# Side-chain substitutions in a minibinder against a Bdellovibrionales TUDOR domain protein

Target sequence: MAHFRKNSKVEWSWAGSTVHGVVVDVFKESVTKTIKGKKITRHGSDEKPAYLVESDKGNQALKLETELRKSSVKAESKNGPKMFR

Starting binder sequence: SEEEEEEEEEEEDQAIAELYQDLMDLDDVYEAKVAALRRLARRVQRKSPRLMRLIMRLYRILKRIYYRTKRLILRRIRRIERRKAARRAAASQ

Predicted starting complex, target first:
């Protein structure tokens, strides 16, 4: 199983599509983060670390190693979504 | 028991947080698909009114799916929030 490091380019699947991003932090222990005012906990370990990831759009999520894949696509910074106007 | 209630509330909070992550993933996916349609529309532009109408139809379908999915995720969040509120009210009696 590959371990990702801070700044690794990663991707994950959602609803049959792929989201691209980067690893912001790595946790080899239980970690709790606040997302939209609610606490989310992932139980990282040396064998299965938990990762704080950030999508190209700037959204952060807490993922387990099994949810991530290495990405060859360079992460790009983006403005917020303007097409919803 | 107190431990069972704490574990249940933690599971509910975890589920809500995961649903918010789903909302953010939904936005990322939707934005990427809309951008792809806009690029296609620019290539077609004035060359084919028929193809432009098809592209606009596809955009409307994509938007309908987006808002339907968003409503489903939000409904699940509200359902969990209502369950939490009911349990807290019962516990305060």
């Amino acid at each position: 199983m590959a371990h990702f490091r801070k700044n690794s380019k990663v991707e994950w699947s959602w609803a049959g599509s792929t989201v691209h991003g980067v690893v912001v932090d790595v946790f080899k222990e239980s970690v709790t983060k606040t997302i939209k005012g609610k606490k989310i906990t992932r139980h990282g370990s040396d064998e299965k670390p938990a990762y704080l990831v950030e999508s190209d759009k700037g959204n952060q999520a807490l993922k387990l190693e099994t949810e991530l894949r290495k990405s060859s696509v360079k992460a790009e910074s983006k403005n917020g979504p303007k097409m919803f106007r | 028991s107190e431990e069972e209630e704490e574990e249940e509330e933690e599971e509910e909070d975890q589920a809500i947080a995961e649903l918010y992550q789903d909302l953010m993933d939904l936005d990322d996916v939707y934005e990427a698909k809309v951008a792809a349609l806009r690029r296609l529309a620019r290539r077609v532009q004035r060359k084919s009114p028929r193809l432009m109408r098809l592209i606009m139809r596809l955009y409307r379908i994509l938007k309908r799916i987006y808002y339907r999915t968003k409503r489903l995720i939000l409904r699940r969040i509200r359902r969990i929030e209502r369950r939490k509120a009911a349990r807290r009210a019962a516990a305060s009696q």

The target is a hypervirulence associated TUDOR domain-containing protein from Bdellovibrionales, or possibly one domain of it. The site lies mostly on strands and includes Trp12 and Trp14, a nonpolar patch around Ile35, Ile40 and Ala61, polar Ser55 and Asn59, and several lysines. The 93-residue binder meets it mainly through helix 1.

All structures and binding changes here are computational predictions, with no measurement to confirm them. Each candidate is compared with the parent sequence, the best design up to that point.

## D28R and E31S

In helix 1, binder Asp28 hydrogen-bonds to target Ser55 and Asn59 and touches Val19 and Lys57. Binder Glu31 forms a salt bridge with that lysine. Of the parent sequence and this candidate, the better predicted binder is the parent, by far. The candidate has no reliable placement, possibly because it trades acidic groups for a bulky positive one beside a lysine.

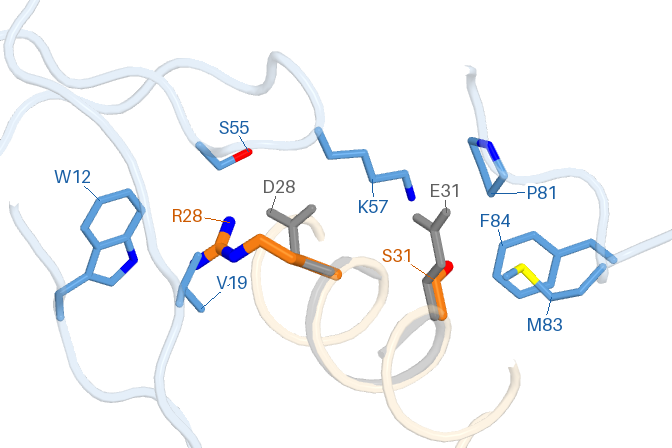
D28R and E31S overlaid on the parent's pose near target Val19, Ser55 and Lys57, with old side chains gray, new ones orange and target residues blue. Here and below, any dashes link polar atoms that lie close in one sampled model; the text counts only contacts that most of the models share.

## Q21M

Binder Gln21 lies against target Ile35, Ile40 and Ala61 and hydrogen-bonds to the Leu62 backbone. With Q21M, modelled binding rises, and the substitution is carried forward. Methionine gives up the hydrogen bond but keeps the nonpolar neighbors, which probably suit its greasy side chain better than an amide.

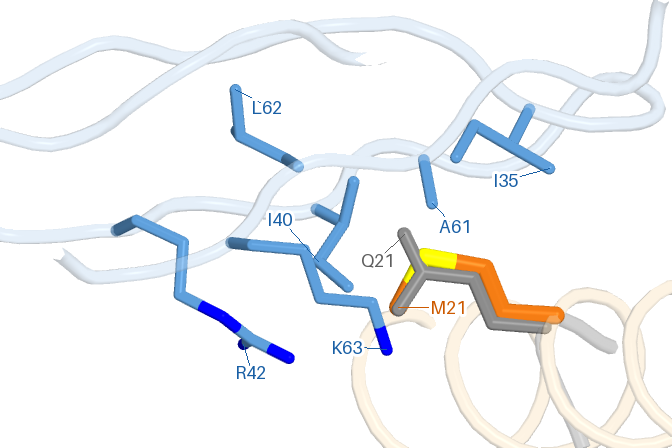
Q21M among target Ile35, Ile40, Ala61 and Leu62.

## D25S and L26N

Binder Asp25 and Leu26 both touch target Trp14, and the aspartate also hydrogen-bonds to target Trp12 and pairs with Lys63. For this candidate, predicted binding is higher, and both substitutions are kept. Both new residues still meet target Trp14, while the aspartate's polar links disappear. A small neutral residue may be easier to bury beside the tryptophans, though either substitution could be responsible.

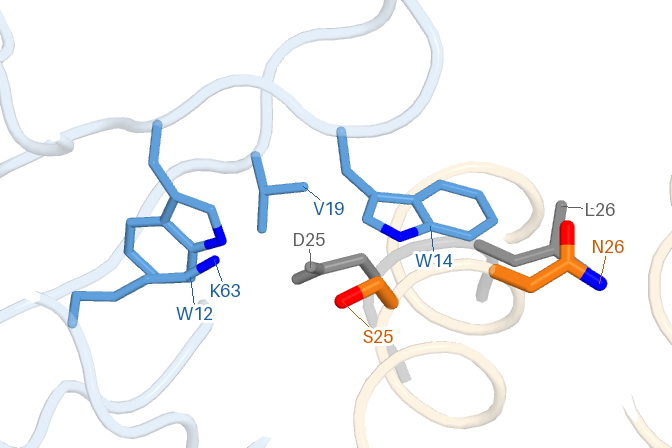
D25S and L26N beside target Trp12, Trp14 and Lys63.

## M24V and R43Q

Binder Met24 touches target Asn59 and makes a backbone hydrogen bond with it. Binder Arg43, farther along helix 1, has no lasting target contact. Should both be replaced, recognition is predicted to improve, so this candidate becomes the parent sequence.

Binder Val24 rests against target Lys36 and Asn59, while binder Gln43 stays out of contact. Binder Glu10 and Gln14 gain hydrogen bonds to target His43 and Arg42, although binder Asp13 loses its salt bridge to target Lys38. The compact valine may let the helix settle better, but its effect is not isolated.

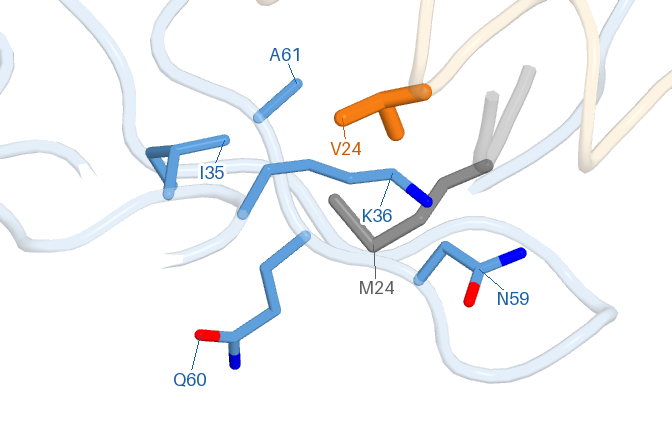
M24V near target Ile35, Lys36 and Asn59.

## E10Q and L40Q

Binder Glu10 hydrogen-bonds to target His43, whereas binder Leu40 has no regular partner on the target. Between parent and candidate, neither is the better predicted binder, and the parent stays. Neither glutamine holds a target contact, suggesting that the histidine bond contributes little.

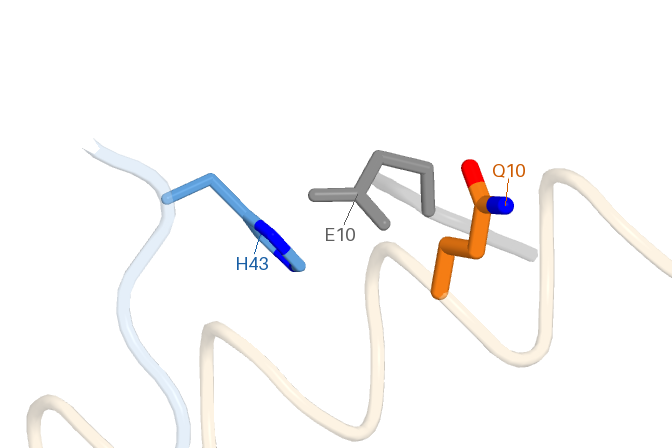
E10Q with target His43.

## M21Q and V29L

Binder Met21 now covers target Ile35, Ile40, Ala61 and Leu62, and binder Val29 touches target Trp14 and Ser17. With these substitutions, binding drops sharply in the model. The glutamine regains its backbone hydrogen bond but misses target Ile35, and the leucine lacks the contact with target Ser17. Poorer nonpolar coverage fits the Q21M result, though leucine's bulk may also matter.

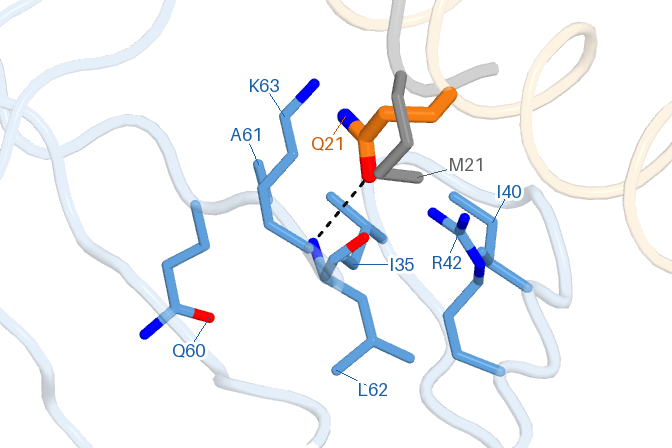
M21Q among target Ile35, Ile40, Ala61 and Leu62.

## V24F and E31D

Binder Val24 contacts target Lys36 and Asn59, while binder Glu31 touches target Lys57 and hydrogen-bonds to Asn59. For this pair, predicted binding is much lower. The phenylalanine meets target Ile35 and Lys36 and the aspartate still reaches Lys57, but both lose Asn59. Binder Met21 also loses target Ile35, so the ring may be crowding its neighbor.

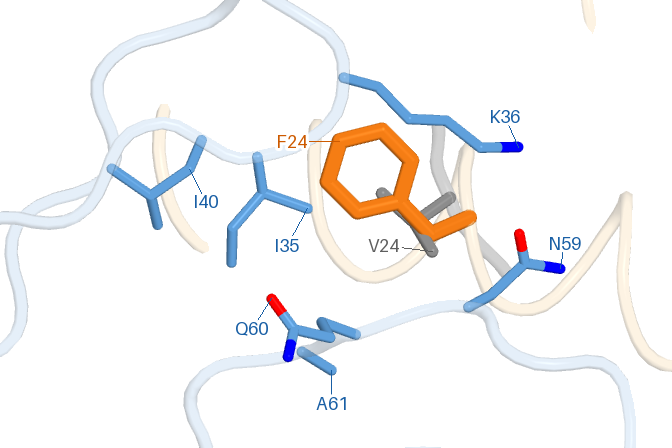
V24F near target Ile35, Lys36 and Asn59.

## E81F

In helix 2, binder Glu81 forms a salt bridge with target Lys38. Should E81F be made, recognition is expected to deteriorate, so the parent stays. Phenylalanine only grazes the lysine, and binder Val24 loses target Asn59. The missing charge pair is the likely cost.

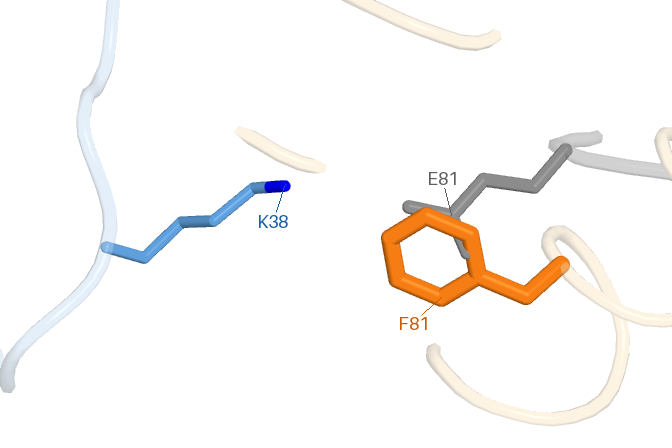
E81F beside target Lys38.

## V24M and S25N

Binder Val24 sits against target Lys36 and Asn59. In the current parent, binder Ser25 hydrogen-bonds to target Trp12 as well as touching Trp14. Of the two designs, the parent is predicted to bind far better. Asparagine preserves the tryptophan contacts, but methionine keeps only target Asn59 and the binder shifts position. The larger side chains may prevent the helix from seating as before.

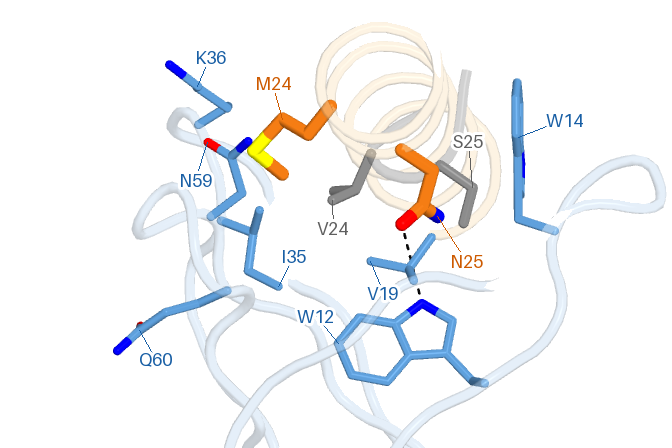
V24M and S25N near target Trp12, Trp14, Lys36 and Asn59.

## M21Q and S25N

Binder Met21 occupies the target's nonpolar patch, and binder Ser25 meets its tryptophans. With both replaced, computed binding falls steeply. Asparagine again keeps serine's contacts, while glutamine bonds to the target Leu62 backbone and touches Ala61 but leaves Ile35 and Ile40. Uncovering those isoleucines plausibly explains part of the loss.

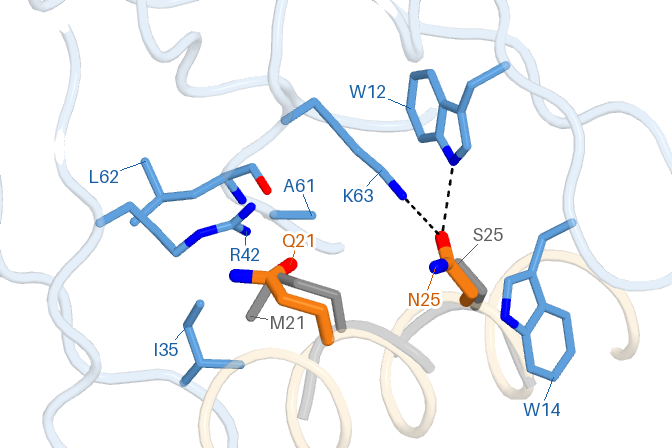
M21Q and S25N near target Trp12, Trp14, Ala61 and Leu62.

## V24F

This candidate changes only binder Val24, the neighbor of target Lys36 and Asn59. For V24F, modelled binding is much lower. The ring again exchanges target Asn59 for Ile35. Elsewhere, binder Val29 loses target Trp14 and binder Glu81 loses its salt bridge. Phenylalanine is thus enough to cause a large predicted loss without E31D, probably because it is too big for this position.

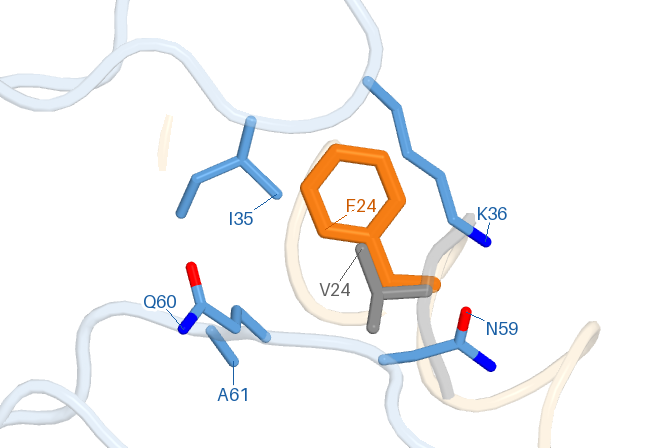
V24F beside target Ile35, Lys36, Asn59 and Ala61.

## S25D and A32P

Binder Ser25 contacts target Trp12 and Trp14, while binder Ala32 just brushes target Lys57. Should both substitutions be made, predicted recognition deteriorates severely. No dependable bound arrangement emerges. Proline may disrupt helix 1, and aspartate returns a charge to the tryptophan surface, but these effects cannot be separated.

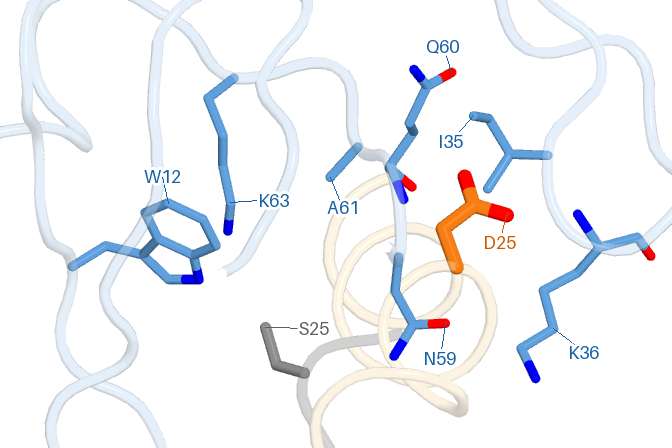
S25D overlaid on the parent's pose near target Trp12 and Lys63.

## Y20V and D28F

Binder Tyr20 lies across target Lys36, Lys38 and Ile40. Binder Asp28 touches target Val19 and hydrogen-bonds to Ser55 and Asn59. Of parent and candidate, the parent is by far the stronger predicted binder. The candidate's position on the target is uncertain. Valine presumably covers less surface than tyrosine, and phenylalanine cannot supply aspartate's hydrogen bonds.

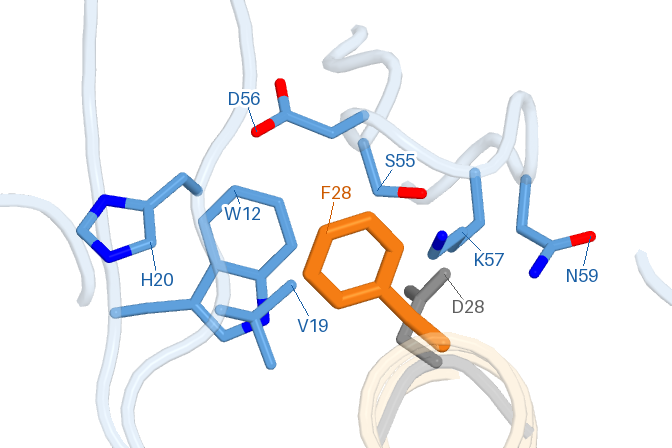
D28F overlaid on the parent's pose near target Val19, Ser55 and Asn59.

## D22R and S25Y

Binder Asp22 and Ser25 both rest on target Trp14, with the serine also bonded to target Trp12. With this pair substituted, binding drops heavily in the model. There is no trustworthy pose to explain the loss, though arginine and tyrosine may simply overfill the space by the tryptophans.

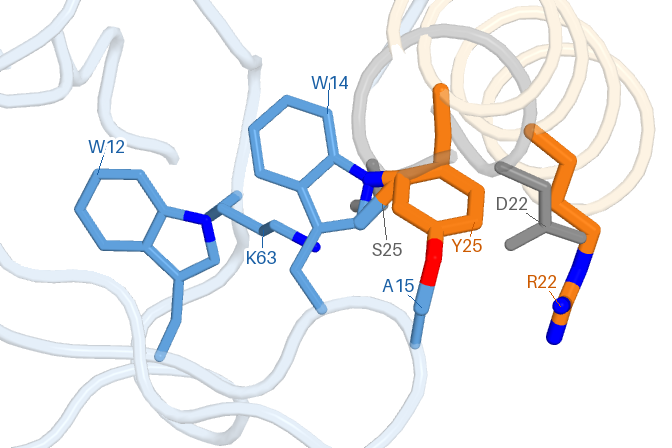
S25Y and D22R with target Trp12, Trp14 and Lys63.

## D28S

Here the only change is to binder Asp28, the hydrogen-bond partner of target Ser55 and Asn59. For D28S, predicted binding is far lower, and the binder cannot be placed with confidence. Serine is probably too short to bridge those partners, and it offers no negative charge near target Lys57. This single substitution suggests that losing the aspartate also hurts the D28R and D28F candidates.

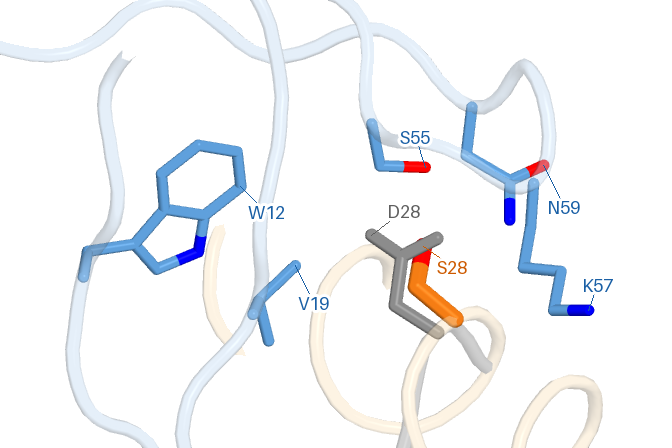
D28S overlaid on the parent's pose near target Ser55, Lys57 and Asn59.

## A17L and I73L

Binder Ala17 in helix 1 sits against target Ile40, and binder Ile73 in helix 2 lightly contacts target Trp14. Should both become leucine, recognition is expected to deteriorate greatly. The modelled complex is too uncertain to show new contacts. Leucine may not fit where alanine does, although a change in helix 2 packing could also contribute.

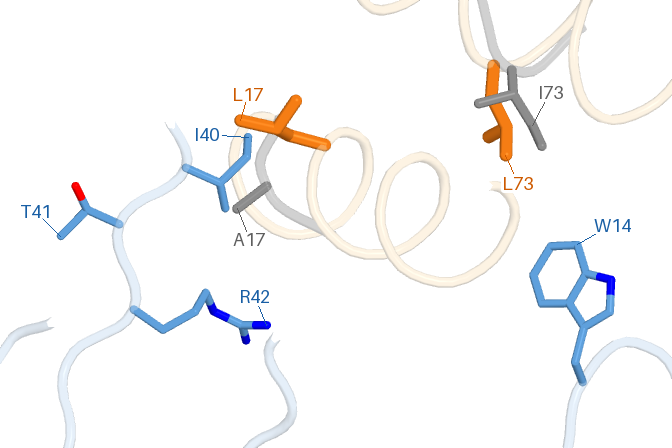
A17L and I73L overlaid on the parent's pose near target Trp14 and Ile40.

## Q21M, M24V, D25S, L26N and R43Q together

The best design overall carries these five substitutions. It is predicted to bind far better than the starting binder, and its interface is modelled with confidence.

Final binder sequence: SEEEEEEEEEEEDQAIAELYMDLVSNDDVYEAKVAALRRLARQVQRKSPRLMRLIMRLYRILKRIYYRTKRLILRRIRRIERRKAARRAAASQ

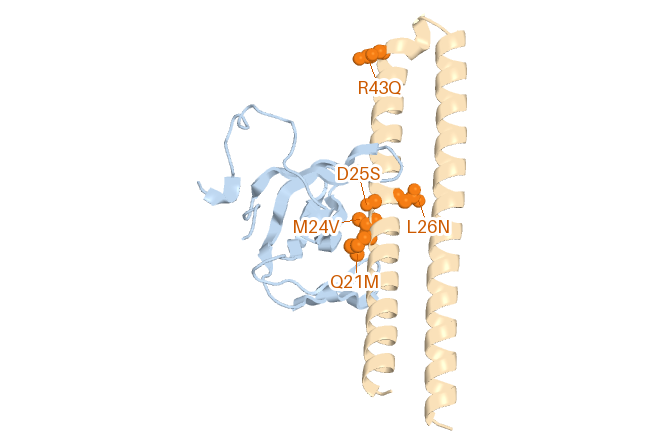
The final complex, with the target pale blue, the binder pale orange and side chains that differ from the start as orange spheres.

The predictions favor an interface centered on binder helix 1. Position 21 suits a nonpolar methionine over target Ile35, Ile40, Ala61 and Leu62. Position 24 suits a compact valine against target Lys36 and Asn59, and position 28 an aspartate that bonds to target Ser55 and Asn59. From helix 2, binder Glu81 adds a useful salt bridge to target Lys38. Paired substitutions suggest, less firmly, keeping binder Ala17 and Ser25 small and retaining Tyr20 and Val29.

The predictions disfavor glutamine at binder position 21, an aromatic ring at 24, and loss of the acid at 28 or 81. Larger residues at 25 and proline within helix 1 are probably also best avoided.